Editing a minibinder against an adenylate cyclase

The target was an adenylate cyclase from Alphaproteobacteria, possibly a single domain of it.

Target sequence: MALEIERKFLLASDDWRKSVNETRHIRQGYLCNDERASLRVRIVDDEKAYLTIKSGKAAISRDEYEYAIPLEDGEELIAKCAGRLIEKTRHIIRQGHLAWEIDVFEDRNAGLVVAEIELDHPDQEFEHPDWLGEEVSGDGRYTNASLSQHPYHDWT

Starting binder sequence: GKDDDDKEIEKLQKEFEKLTDELKDFKKKKKKDDDDEDDKILEFLYQISEMVRSQAAENGNDENVKEIMKILLRILKRRFKKLKQ

Folding the sequences together gives this model.
């Protein structure tokens, strides 16, 4: 069983850009999405495809199962998600054994930038870099599942 | 038309049910000390098949759901066949 624990933040500045270790281009879509669980397809750098099930009850921690699939199958599934896709560039900043994932969204979510940190434990403390802004972990609008249905450009 | 789509979704649901039963039977036969990767793949296939069945029951006639079910069924069958080797 894989448990995913993460916290989400907005950015207070662009200073994080000088610290980036690597980037990945992500296209993803939700094949099934309800309050019990979600099924997602993700294409990374146009090279690798994954299916992910996230299940669980807590907003911060959920059971996660991820499996690599042939790129061709992933592209077929992505094509069925037209109009509900999320496209973003993920920037990774390593901080000890932890890593920040700073997503710069594109297309219908352009203008949105969100920082995420994946934790070992829900109450784990971690250093807050100066570029970190307001925590939005509890705001469901910022979830990728929600953004696929209600893109940032439609927020008023 | 739509009557044909309903029958095709029902057929796909039965295919997923059959796959779910086969996965459960395979898990029972693998009671020996297998590595964690095989257990994770099997659990993943089981979760996917159950999730798609549930979603199809709620959204039945969506053309995209039908096509997604076909693709997922193909992926799951291929992975299960490989797992049985």
């Amino acid at each position: 069983m894989a448990l995913e624990i993460e916290r989400k933040f907005l950015l207070a500045s662009d200073d994080w850009r000088k610290s980036v270790n690597e980037t990945r281009h992500i296209r993803q879509g939700y094949l099934c999405n309800d309050e019990r669980a979600s099924l997602r397809v993700r294409i990374v750098d146009d090279e690798k495809a994954y299916l992910t099930i996230k299940s669980g009850k807590a907003a911060i921690s959920r059971d996660e199962y991820e499996y690599a699939i042939p790129l061709e199958d992933g592209e077929e599934l992505i094509a069925k998600c037209a109009g509900r896709l999320i496209e973003k560039t993920r920037h990774i900043i390593r901080q000890g054994h932890l890593a920040w994932e700073i997503d710069v969204f594109e297309d219908r979510n352009a203008g949105l930038v969100v920082a995420e940190i994946e934790l070992d434990h829900p109450d784990q403390e971690f250093e807050h870099p100066d570029w970190l802004g307001e925590e939005v972990s509890g705001d469901g609008r910022y979830t990728n599942a929600s953004l696929s249905q209600h893109p940032y450009h439609d927020w008023t | 038309g739509k009557d044909d789509d309903d029958k095709e979704i029902e057929k796909l649901q039965k295919e997923f049910e059959k796959l779910t039963d086969e996965l459960k039977d395979f898990k029972k036969k693998k009671k020996k000390d297998d590595d964690d990767e095989d257990d994770k793949i099997l659990e993943f296939l089981y979760q996917i098949s159950e999730m798609v069945r549930s979603q199809a029951a709620e959204n039945g006639n969506d053309e995209n759901v039908k096509e997604i079910m076909k693709i997922l069924l193909r992926i799951l069958k291929r992975r299960f066949k490989k797992l049985k080797q």

Nothing was tested at the bench, and every structure and effect on binding described here was a model's prediction.

The first trial was Gln47→Met + Glu67→Asp. The binder's Gln47, on helix 2, grazed the target's Ile53 and Tyr65, while Glu67, on helix 3, lay against target Lys80. The pair outperformed the starting design in silico and was kept. Met47 packed against both residues that glutamine had grazed, and Asp67 formed a salt bridge with Lys80. A greasy side chain plausibly suited that nonpolar surface better than an amide, though either edit could have supplied the gain.

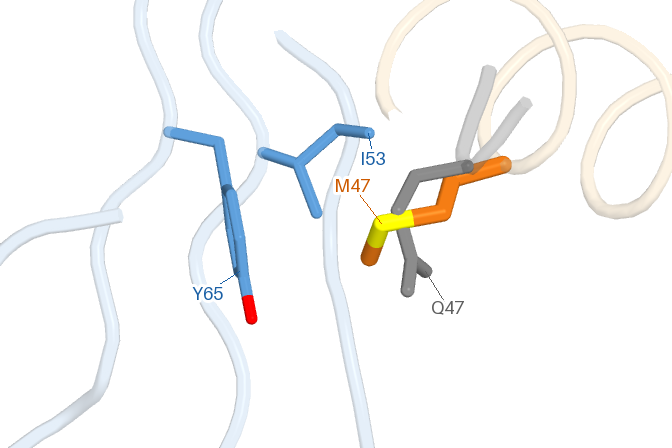
Gln47→Met beside target Ile53 and Tyr65, with the old side chain gray, the new one orange and target residues blue. In every panel, a dashed line is a polar contact in that particular model; only those that persist from model to model count as bonds in the text.

Trial 2 combined Asp62→Ser + Asp67→Phe. Asp62 sat in a binder loop without a stable target contact, and Asp67 held the salt bridge. The combination was expected to hurt badly. Phe67 still touched target Lys80 but could not pair with its charge, and binder Met51, Ile68 and Ile71 lost some packing. A bulky ring in place of an acid may have unsettled the neighboring contacts.

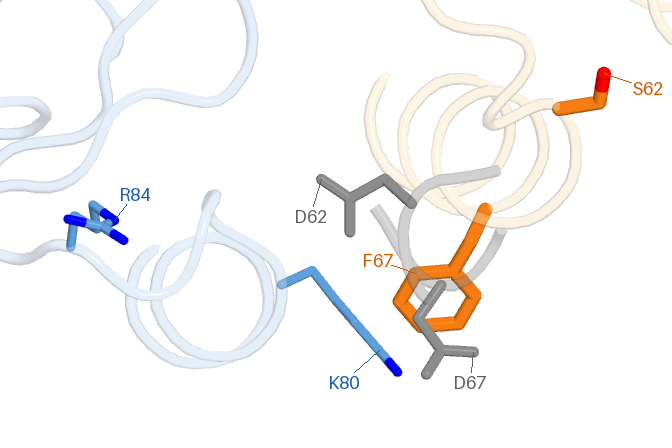
Asp67→Phe and Asp62→Ser, with target Lys80 and Arg84.

In trial 3, Asn64→Trp + Ile68→Met altered helix 3. Asn64 touched target Lys80 and hydrogen-bonded to its backbone, while Ile68 packed against Leu31 and Lys80. This variant greatly underperformed the best design so far in silico. Trp64 rested on target Leu31 instead, and Met68 added a contact with Leu77. The extra nonpolar contact apparently did not repay the lost hydrogen bond or the added bulk.

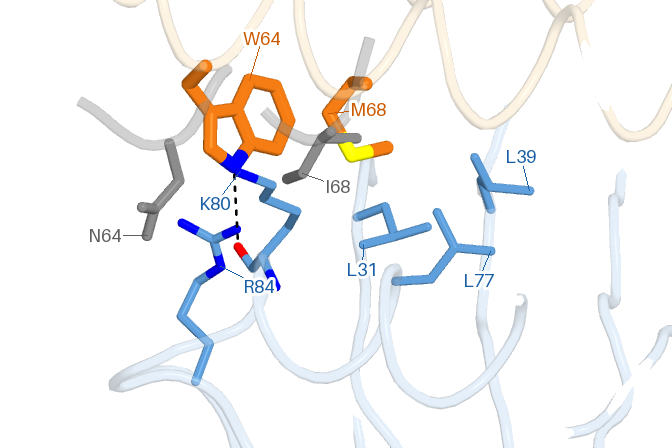
Ile68→Met and Asn64→Trp near target Leu31, Leu77 and Lys80.

Trial 4 made Ile9→Ala + Ile41→Leu + Glu43→Gln. None of these binder residues, one on helix 1 and two on helix 2, then had a stable target contact. The edits were expected to hurt. Leu41 reached target Tyr67 and Gln43 brushed Tyr65, which did not explain the decline. Alanine at position 9 might have weakened the binder's own packing.

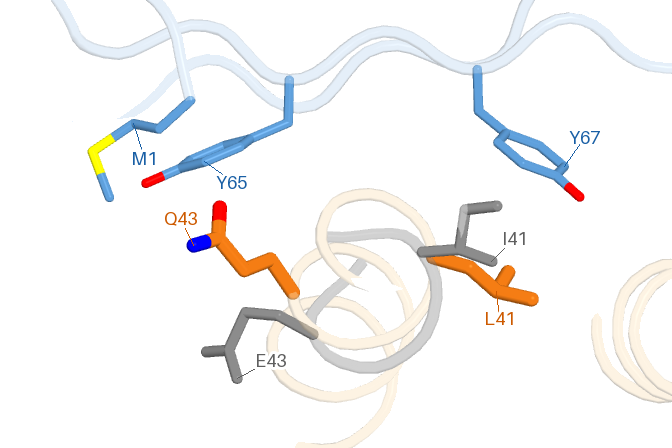
Ile41→Leu and Glu43→Gln near target Tyr65 and Tyr67.

Next came Lys11→Glu + Lys28→Glu + Ile48→Val. The two helix 1 lysines made no lasting contact with the target, whereas Ile48, on helix 2, packed against its strand residues Leu39 and Ile53. The set outperformed the best design so far in silico and replaced it. Val48 kept the same partners, and neither glutamate engaged the target. The smaller side chain may have fitted more comfortably, or the added negative charge may have mattered.

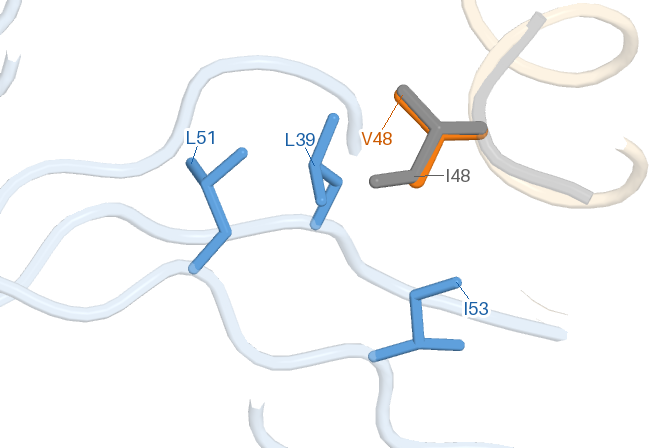
Ile48→Val among target Leu39, Leu51 and Ile53.

Trial 6 tried Lys40→Arg + Glu43→Gln, at two helix 2 positions that lacked steady target contacts. Predicted binding was essentially unchanged, and the edits were not kept. Neither new side chain found a partner, consistent with conservative edits at the edge of an interface.

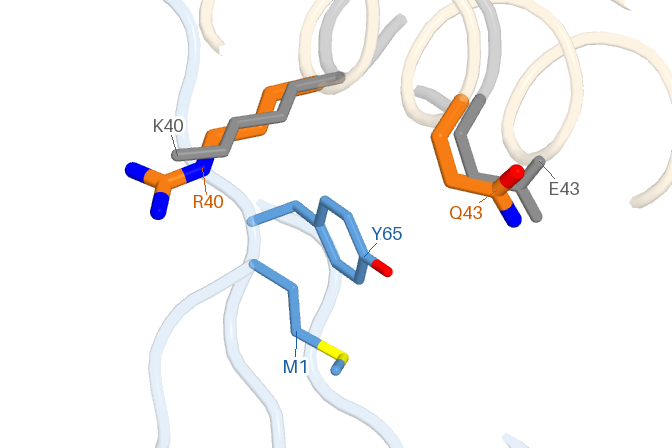
Lys40→Arg and Glu43→Gln, with target Met1 and Tyr65.

Trial 7 paired Phe44→Leu + Asn64→Arg. The binder's Phe44 lay across target Leu51, Ile53, Tyr65 and Tyr67, and Asn64 bonded to the backbone of Lys80. In silico, the pair underperformed. Arg64 hydrogen-bonded to the target backbone at Leu31 and Lys80, but Leu44 no longer reached Tyr65. Helix 2 gained some contacts, while Val48 lost its hold on Leu39 and Ile53. The broad phenyl ring may have been needed to seat this helix.

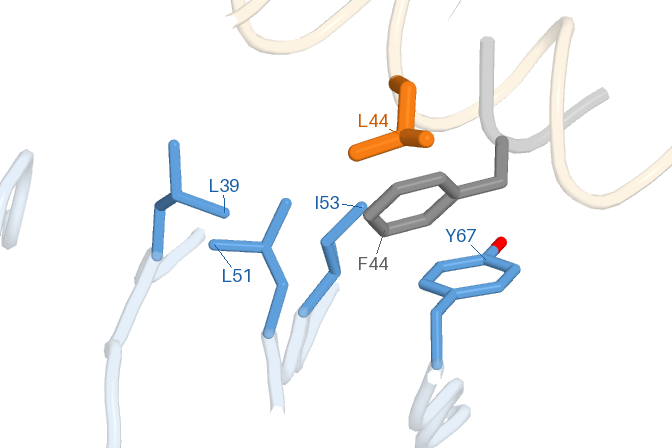
Phe44→Leu near target Leu51, Ile53 and Tyr67, with the old binder overlaid on the new pose.

Trial 8 introduced Asn64→Glu + Ile71→Tyr. Asn64 still bonded to target Lys80, and Ile71 nestled against Glu76 and Leu77 on the same target helix. Together the edits were expected to hurt severely. The model could not place the binder with confidence, so no new contacts could be trusted. Tyrosine may simply have been too large for the space between the helices.

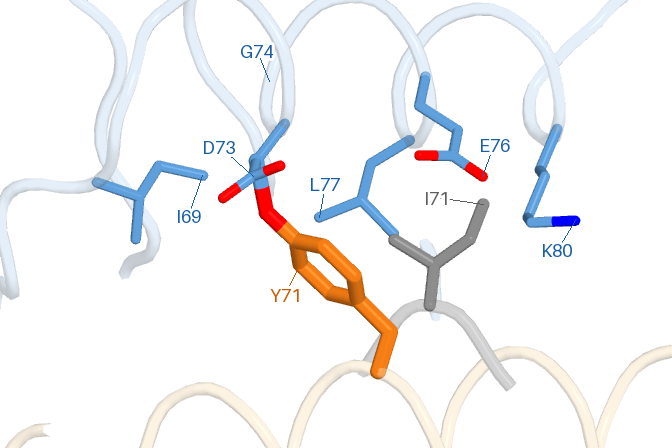
Ile71→Tyr, with target Asp73, Glu76, Leu77 and Lys80.

Trial 9 comprised Gln13→Ile + Asp21→Lys + Glu28→Lys + Asp67→Glu. The first three lay on binder helix 1, without stable target contacts, and Asp67 was paired with target Lys80. The variant performed about as well as the best design so far in silico and was set aside. Glu67 touched Lys80 without a salt bridge, suggesting that the bridge itself was dispensable and either acid could serve.

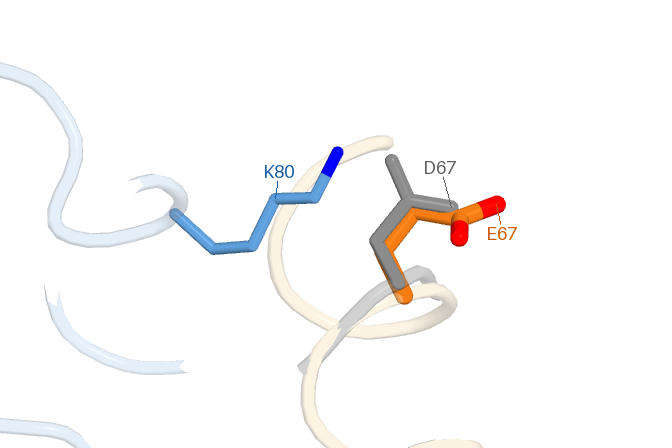
Asp67→Glu beside target Lys80.

Trial 10 brought Phe44→Tyr + Val48→Phe + Asn64→Glu + Arg74→Asn. Phe44 and Val48 covered the target's nonpolar strands, Asn64 bonded to its Lys80, and Arg74 formed salt bridges with its Asp73 and Glu76. The variant underperformed by a wide margin in silico. Tyr44 left Leu51 and Tyr67, Phe48 spread toward Cys32, and binder Met47 lost Ile53 and Tyr65. Glu64 paired with target Arg84, but Asn74 found no partner. Crowding and the lost salt bridges were both plausible causes.

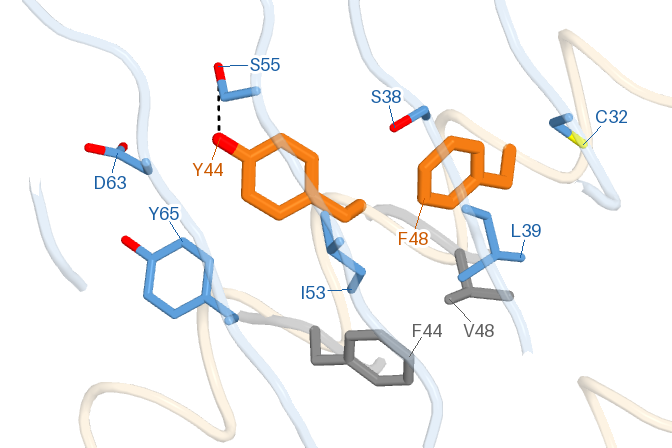
Phe44→Tyr and Val48→Phe near target Cys32, Leu39, Ile53 and Tyr65, with the old binder overlaid on the new pose.

In trial 11, the edits were Met47→Leu + Leu72→Trp. Met47 packed against target Ile53 and Tyr65, and Leu72, on helix 3, against Leu31, Leu51 and Leu77. These edits were expected to hurt greatly. Leu47 made no steady contact, perhaps lacking methionine's reach. Trp72 touched Leu39 and Leu51 but lost Leu31 and Leu77, suggesting that a large flat ring fitted poorly among the target's leucines.

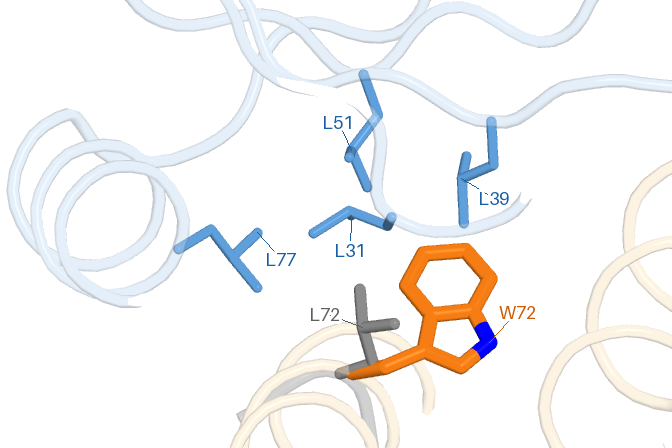
Leu72→Trp among target Leu31, Leu39, Leu51 and Leu77.

Trial 12 joined Lys40→Arg + Ile41→Leu + Val52→Ala + Arg79→Lys. Lys40 and Ile41 had no stable target partners, Val52 skimmed target Cys32 and Leu39, and Arg79 packed against and hydrogen-bonded to Tyr67. The combination was expected to help and became the best design so far. Arg40 bonded to the backbone of target Glu64 and lay on Tyr65, which binder Glu43 now touched too. Leu41 packed against Tyr67 and made a backbone hydrogen bond to it, Lys79 bonded to the backbone of Ala68, and Ala52 just brushed Cys32. Binder Asn64 lost its hydrogen bond.

The new bonds along the target strand probably helped anchor the binder. Arg40 and Leu41 had each appeared earlier without a gain, so their value may have depended on each other or on the accompanying edits.

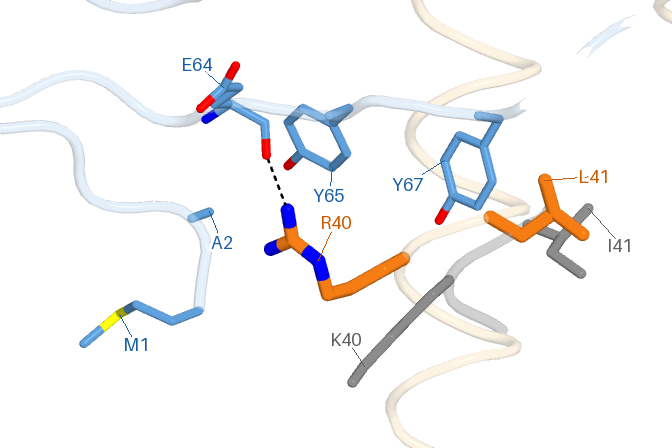
Lys40→Arg and Ile41→Leu beside target Glu64, Tyr65 and Tyr67.

Trial 13 was Glu43→Ile + Asn64→Asp. Glu43 rested on target Tyr65 and Asn64 on Lys80. A steep underperformance followed in silico. Ile43 kept its contact, but Asp64 hardly reached Lys80 despite its opposite charge. Binder Arg40 and Leu41 lost their hydrogen bonds, and Phe44 left Tyr65. Isoleucine, branched close to the backbone, may have disturbed this end of helix 2.

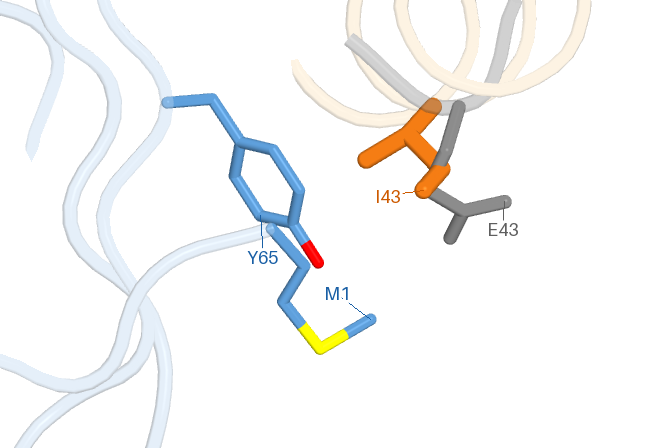
Glu43→Ile, with target Met1 and Tyr65.

Trial 14 made Val48→Tyr + Leu72→Ile. Val48 touched target Leu39 and Ile53, and Leu72 touched Leu39, Leu51 and Leu77. The pair was expected to hurt. Tyr48 lost Ile53, Ile72 lost Leu39, and binder Arg40 gave up its hydrogen bond. As with phenylalanine, a ring at position 48 seemed too large, although the altered branching at 72 could also have contributed.

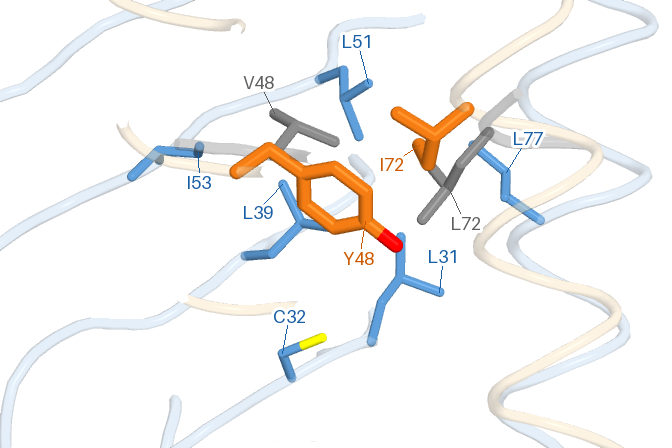
Leu72→Ile and Val48→Tyr among target Leu39, Leu51, Ile53 and Leu77.

Trial 15 combined Glu43→Asn + Leu72→Met + Lys79→Arg. Glu43 lay on target Tyr65, Leu72 sat among the target leucines, and Lys79 bonded to the backbone of Ala68. This set markedly underperformed in silico. Asn43 and Met72 kept the same partners, but Arg79 traded the hydrogen bond for packing on Tyr67. Binder Arg40 moved from Glu64 to Tyr67, while Leu41 and Phe44 each lost a tyrosine contact. Asparagine, a poor helix former, may have loosened this region.

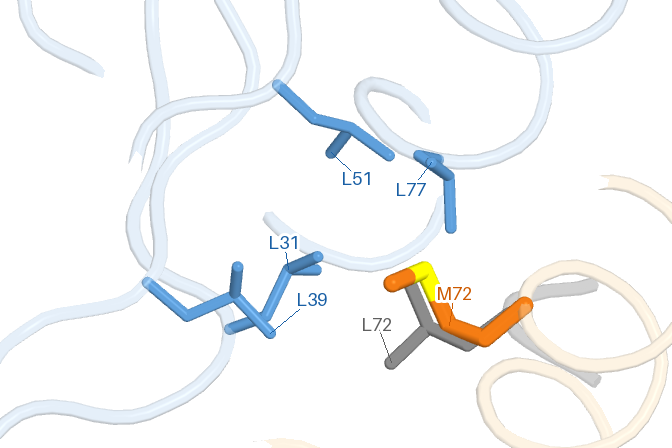
Leu72→Met among target Leu31, Leu39, Leu51 and Leu77.

In trial 16, Glu37→Leu + Glu43→Asn replaced helix 2 acids that grazed target Tyr67 and packed against Tyr65, respectively. The edits were expected to hurt considerably. Neither new residue held a contact, and the hydrogen bonds from binder Arg40 and Leu41 disappeared. Since glutamine had been tolerated in trial 6, position 43 perhaps needed a long, helix-favoring side chain more than a charge.

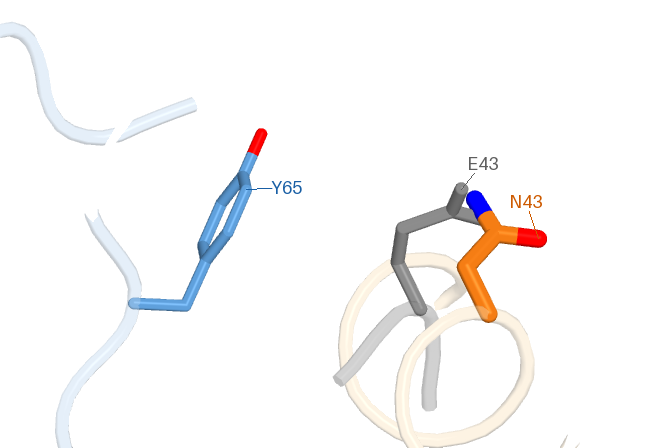
Glu43→Asn, with target Tyr65.

Trial 17 tried Leu41→Lys + Gln55→Asp + Ile71→Leu + Lys79→Arg. The old residues touched, in order, target Tyr67, Cys32, Glu76 with Leu77, and the backbone of Ala68. The variant underperformed the best design so far in silico. The first three replacements kept their packing partners, but Lys41 lacked the backbone hydrogen bond, and Arg79 moved to target Pro70. Binder Arg40 and Glu43 also lost their contacts. Weaker anchoring along the target strand again seemed the likely cost.

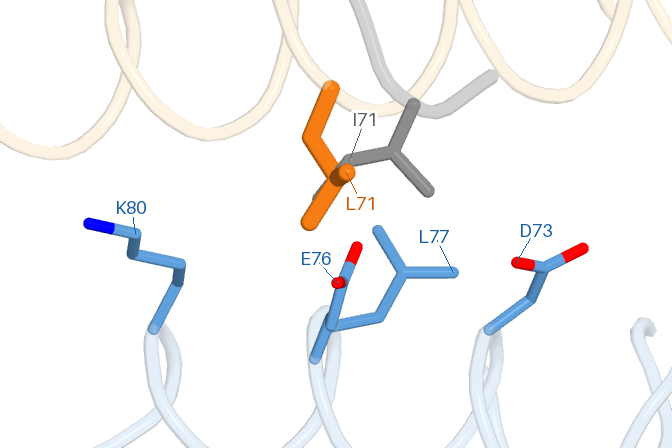
Ile71→Leu near target Asp73, Glu76, Leu77 and Lys80.

The overall best design came from trial 12 and carried the edits of trials 1, 5 and 12. It far outperformed the starting design in silico, with a confidently predicted interface.

Final binder sequence: GKDDDDKEIEELQKEFEKLTDELKDFKEKKKKDDDDEDDRLLEFLYMVSEMARSQAAENGNDENVKDIMKILLRILKRKFKKLKQ

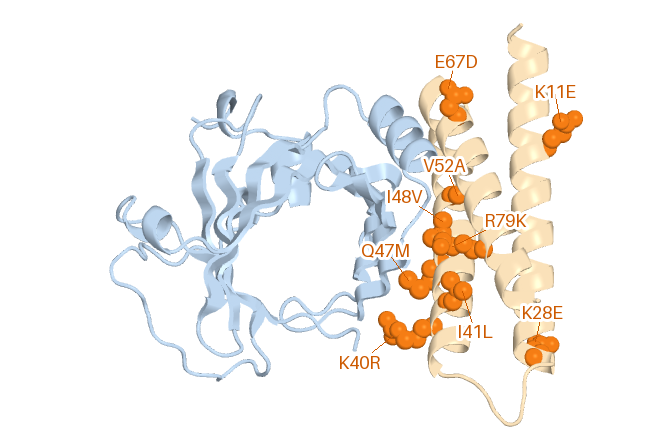
The final complex, with the target pale blue, the binder pale orange and side chains that differ from the start as orange spheres.

For this target, the predictions favored a closely fitted nonpolar center, though no edit was tested alone. Binder Phe44, Met47, Val48 and Met51 covered the strand surface around target Leu39, Leu51, Ile53 and Tyr65, with a phenyl ring at 44, a long flexible chain at 47 and a small branched one at 48. Binder Ile68, Ile71, Leu72 and Ile75 supplied medium-sized aliphatic groups around target Leu31, Leu51, Ile69 and Leu77.

At the rim, the predictions favored binder Arg40, Leu41 and Lys79 hydrogen-bonding along the target strand from Glu64 to Ala68, with a long polar residue at 43. They also favored asparagine at binder position 64 and an acid at 67 beside target Lys80, and retained binder Arg74 and Arg78 facing the acidic patch of Asp73 and Glu76. The edits to avoid, judging from the variants that contained them, were aromatic rings at binder positions 48, 64, 67, 71 and 72, isoleucine or asparagine at 43, and any that cost the hydrogen bonds to the target's strand.